# Minibinder variants against an Alistipes lipocalin-like domain-containing protein

Target, lipocalin-like domain-containing protein from Alistipes: MNNIKSLIAALAFAGLTACADNSPKTFSGFITDASMNTVTVRALTDESTCTFATTAVDKSDANGLLLGAPVTVDYTGKLKDGAAATKIATDPTYAEAVGKWTMPDPIAPEGVMGVEIMVEGAARSINMATLVYTSWELQGEADKILLKGQSLGNGQTIDFTQTGMIAKTADGNYTLTIEGTGTVYTKARQ

Starting minibinder: MVPLRELFRNLVKWVKENKGVDIDPEGSIEENLDEIEKHLEPGFEVPNRMLNELKKLEEEKKQ

Structure prediction before any mutation:
Amino acid sequence: MNNIKSLIAALAFAGLTACADNSPKTFSGFITDASMNTVTVRALTDESTCTFATTAVDKSDANGLLLGAPVTVDYTGKLKDGAAATKIATDPTYAEAVGKWTMPDPIAPEGVMGVEIMVEGAARSINMATLVYTSWELQGEADKILLKGQSLGNGQTIDFTQTGMIAKTADGNYTLTIEGTGTVYTKARQ
Amino acid sequence: MVPLRELFRNLVKWVKENKGVDIDPEGSIEENLDEIEKHLEPGFEVPNRMLNELKKLEEEKKQ
């Protein structure tokens, strides 16, 4: 009886096909480093890190791979450094927020004033004397951020927080509206 | 920068609208700055900066 090759091939095919799992896996955290062909992510849950290869990745939701951005990486195979990412998605509010936010200076109309929001939660004031921005963070709600700093006035220094709401303009730019004061900044072009 | 008198009028208007305090916008700048300062609190960049600029310009005028 000469069916042993067919039986072995049938068992190998059935066994290998039945055991194969190419389901996408995800790794979520914050971007800690990015290069031309890699992204490094630190997990929120256990502080573990992984560096993914990005050479063939779907970047449609990547938003420029900014340091400190909340990120989800899709991959297949074993979770180890060099794993090939198939998709990268970052928090779009983080990418919207990072930049210079200005308005005309009402005291010196030839200039601007505002706030620069930087990667990894840093912020600084632009041409301001009494609001000293130092940091910012996401609020877990789309288009909402928290700005923090110190305010000087009447011989005092106090800590302050401000909620900012980001809106997209009809011309494809952005505004940042400060709750409470109604101050509106426009995102400066680079 | 806007002229000194215009800066003072704008600050007086802000204080009127936000704190309900009446100060003569055509009155003495130097004599009214301390009173205005009592009504300004931290967290308001523009009025506090206007006060700071007015104090600076009044000091420079004496030199």

All structures and binding effects described here were predicted, not measured experimentally.

## 1. R49L

The predicted interface for R49L, in helix 3, was worse than that of the starting design, which remained the incumbent. Arginine had formed a salt bridge with target D105 and rested against target I107 and A129. Leucine, which cannot pair with aspartate, left the binder without a reliable placement.

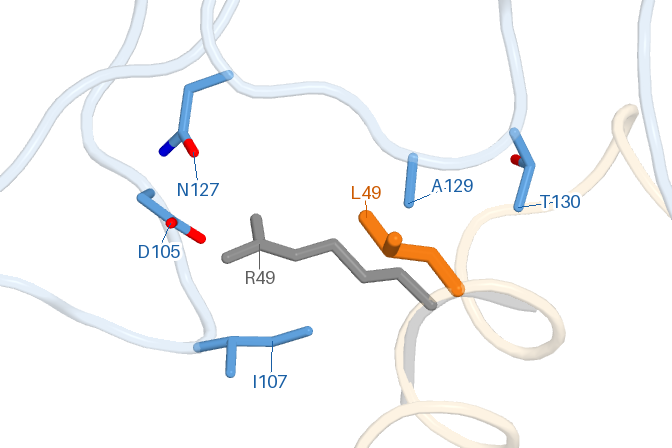
R49L overlaid on the earlier pose, with the old side chain gray, the new one orange, and target D105, I107, N127, A129 and T130 blue. Only one of the repeated predictions is pictured each time, with dashes for its possible hydrogen bonds; only those that persist from model to model count as bonds in the text.

## 2. E37W and P42L

Predicted affinity was compromised by E37W in helix 2 together with P42L in a loop. E37 had contacted target N154, and P42 target S151, G153 and I158. The variant could not be placed confidently, and neither substitution could be blamed individually.

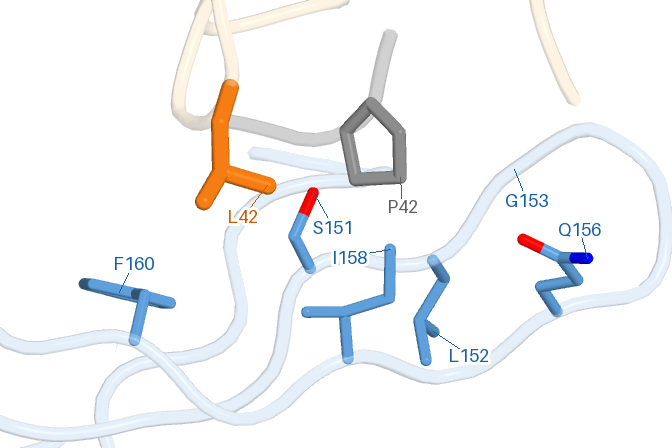
P42L with target S151, L152, G153, Q156, I158 and F160.

## 3. N18I

N18I, in helix 1, was a predicted improvement and became the incumbent. Asparagine had made no steady contact, whereas isoleucine grazed target T181, whose methyl group may suit a nonpolar neighbor. Binder V46, M50 and E53 gained packing against target M103, P106 and I107, respectively, while binder P42, G43 and R49 lost contacts with target I158, S151 and A129. The benefit may have reflected this wider resettling.

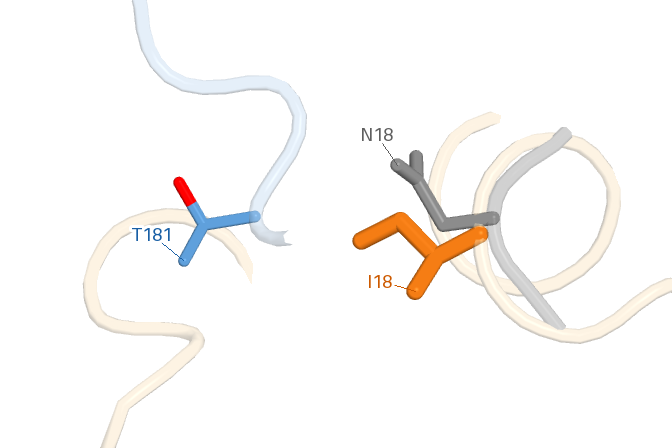
N18I with target T181, the old binder overlaid on the new pose.

## 4. V46W

Modelled binding worsened with V46W in helix 3. Tryptophan retained valine's contacts with target M103, P106 and M113, adding packing and a hydrogen bond to target T183. The added contacts did not explain the decline, although this nonpolar patch may accommodate bulk poorly.

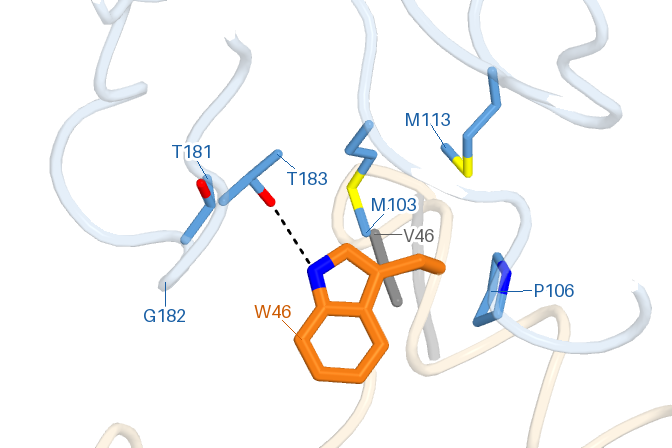
V46W with target M103, P106, M113, T181, G182 and T183.

## 5. F44D

The predicted interface for the loop substitution F44D was about equal to that of the incumbent, which was retained. Phenylalanine had lain against target T181, and aspartate made no persistent contact. That packing apparently contributed little in this design.

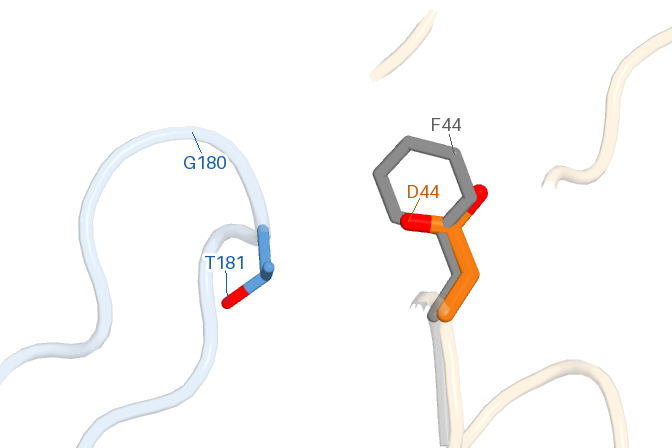
F44D with target G180 and T181.

## 6. L57R

Predicted affinity improved with L57R in helix 3, and the substitution was carried forward. Leucine had lacked a steady partner, and arginine only brushed target I107. So slight a contact did not readily explain the gain.

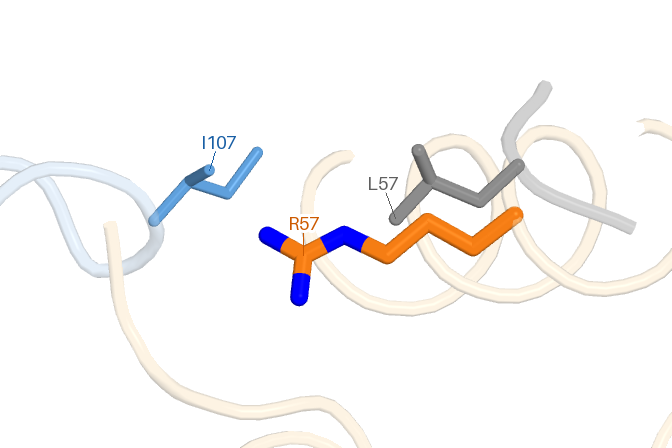
L57R with target I107.

## 7. E45L

E45L, in helix 3, was a large predicted regression from the incumbent. Glutamate had packed among target M113, M128, A129 and L131, hydrogen-bonding to the backbone of target A129, T130 and L131 and to the T130 side chain. Leucine's side chain cannot accept hydrogen bonds, which probably explained why no dependable binding arrangement emerged.

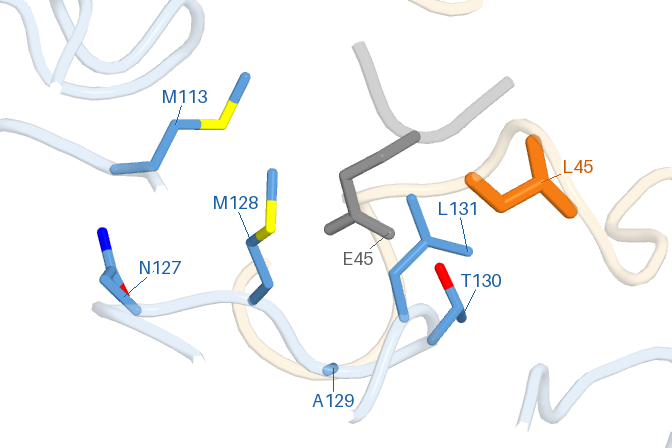
E45L with target M113, N127, M128, A129, T130 and L131.

## 8. V46A and N48I

Modelled binding improved with V46A and N48I in helix 3, and both were kept. Alanine retained contact with target M113 but gave up target M103 and P106. Isoleucine lightly touched target T130, whereas asparagine had by then no steady contact. Less bulk at binder position 46 may have eased the fit, but neither substitution was tested alone.

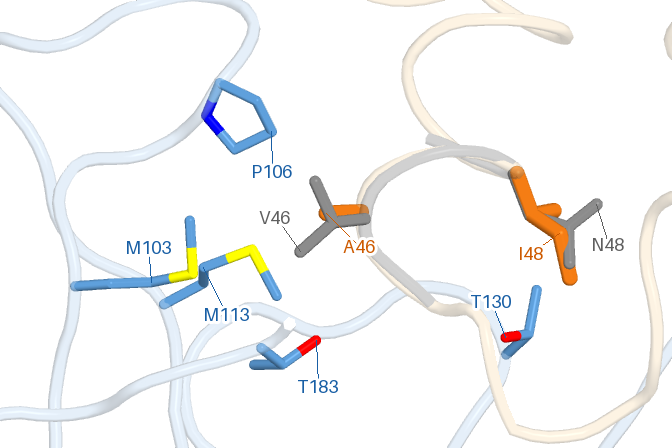
V46A and N48I with target M103, P106, M113, T130 and T183.

## 9. R49E

The predicted interface for R49E was far worse than that of the incumbent. The salt bridge to target D105 and the packing against target I107 disappeared, and the binder shifted. Glutamate still contacted target A129 and hydrogen-bonded to its backbone, but repulsion from the acidic D105 probably outweighed this.

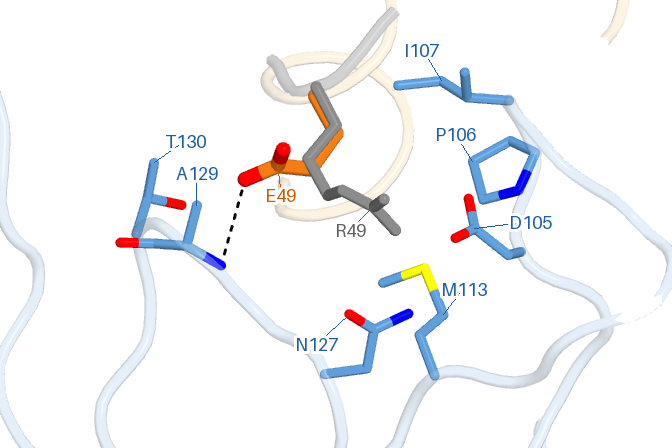
R49E with target D105, P106, I107, M113, N127, A129 and T130.

## 10. L7F and E53D

Predicted affinity was severely compromised by L7F in helix 1 combined with E53D in helix 3. L7 had skimmed target P106 and E53 had leaned on target I107, but the variant's placement was uncertain. Crowding by phenylalanine or the shorter reach of aspartate could have been responsible.

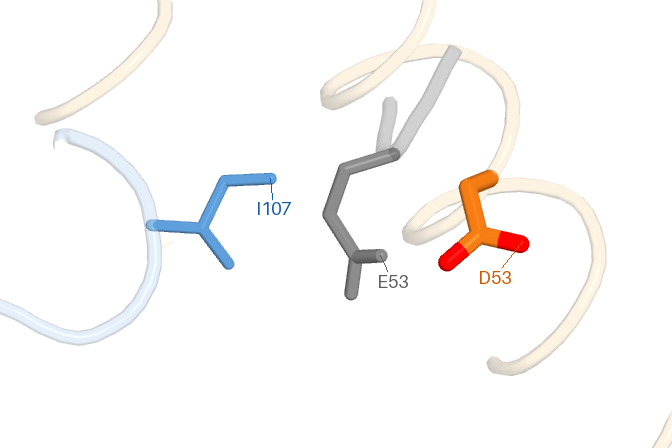
E53D overlaid on the earlier pose, with target I107.

## 11. E45S and I48L

E45S with I48L was a predicted regression from the incumbent. Serine hydrogen-bonded to target Y185 in place of glutamate's network with target A129, T130 and L131. The marginal contact at binder position 48 moved from target T130 to L131, while binder P42 and A46 gained packing against target I158 and M103, respectively. The lost network was a plausible cause, although the paired substitutions left this unresolved.

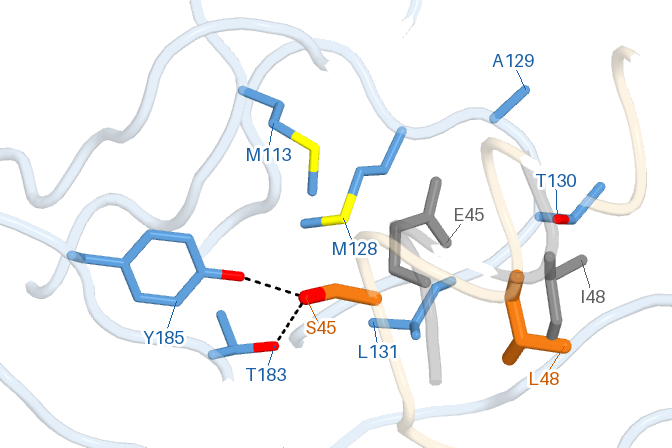
E45S and I48L with target M113, M128, A129, T130, L131, T183 and Y185.

## 12. G43E

Modelled binding worsened sharply with the loop substitution G43E. The glycine backbone had hydrogen-bonded to Q162 on a target strand, whereas the variant had no convincing placement. The loop may have required glycine's conformational freedom or lacked room for a side chain.

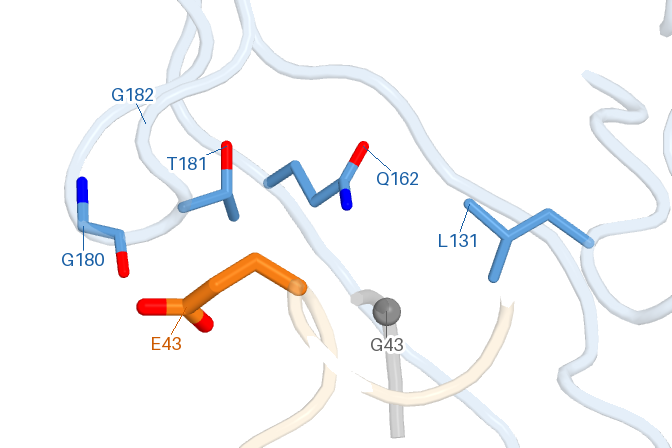
G43E overlaid on the earlier pose, with target L131, Q162, G180, T181 and G182.

## 13. R49K

The predicted interface for R49K was better than that of the incumbent, which it replaced. Lysine preserved the salt bridge with target D105 and the packing against target I107. It lost target A129 but gained target P106 and M113, plus a hydrogen bond to the backbone of target N127. Its compact charged tip may have fitted between these loops better than arginine's broad one.

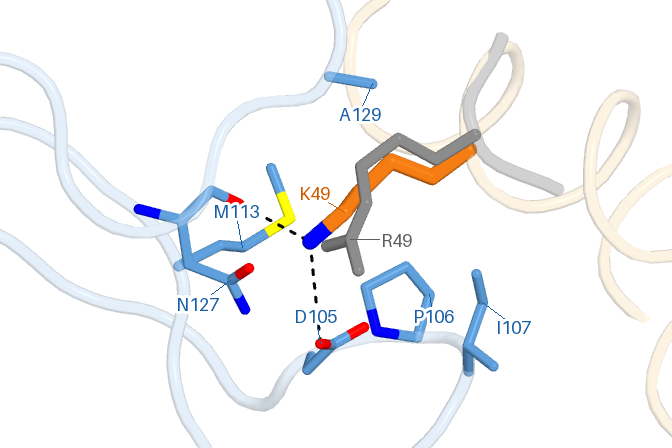
R49K with target D105, P106, I107, M113, N127 and A129.

## 14. I48L

Predicted affinity was severely compromised by I48L alone. Isoleucine had only grazed target T130, yet its isomer left the binder without a confident position. The contacts did not explain so large an effect.

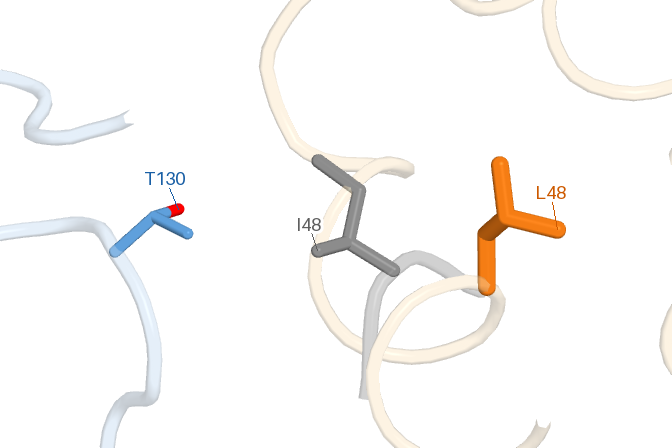
I48L overlaid on the earlier pose, with target T130.

## 15. F44Q

F44Q was a large predicted regression from the incumbent. Glutamine lost phenylalanine's contact with target T181 and formed no steady replacement, and the binder sat differently. Because F44D had lost the same contact without evident cost in an earlier design, that loss alone did not explain the result.

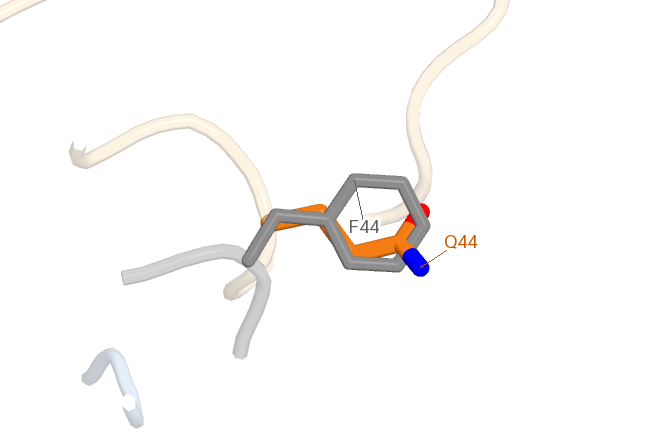
F44Q, the old binder overlaid on the new pose, with no target residue close enough to be drawn.

## Final design and target preferences

The best design carried N18I, V46A, N48I, R49K and L57R. It was predicted to bind far better than the starting design, through a confidently modelled interface.

Final sequence: MVPLRELFRNLVKWVKEIKGVDIDPEGSIEENLDEIEKHLEPGFEAPIKMLNELKKREEEKKQ

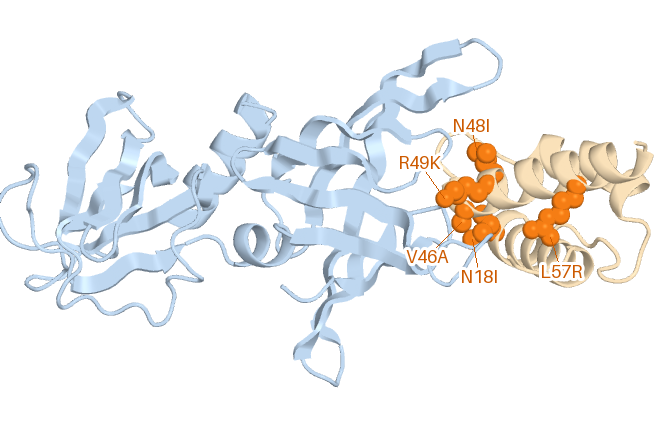
The final complex, with the target pale blue, the binder pale orange and side chains that differ from the start as orange spheres.

The predictions favored two charged anchors on binder helix 3: glutamate at 45, hydrogen-bonded to target A129, T130 and L131, and a positive residue at 49, preferably lysine, paired with target D105. They also favored glycine at binder position 43, isoleucine at 18 against target T181 and G182, alanine at 46 in combination with isoleucine at 48, and, for unclear reasons, arginine at 57.

Around these anchors, binder V2, M50 and E53 covered the target loop containing P106, I107 and P109, with V2 adding a backbone hydrogen bond to I107. Binder W14 and F44 lay against target T181 to T183. Binder V2, W14 and M50 were never varied, so their side-chain requirements remained untested.

The predictions disfavored removing or reversing the charge at binder position 49, replacing E45 or G43, and introducing tryptophan at 46, leucine at 48 or glutamine at 44. E37W with P42L, and L7F with E53D, were disfavored as pairs.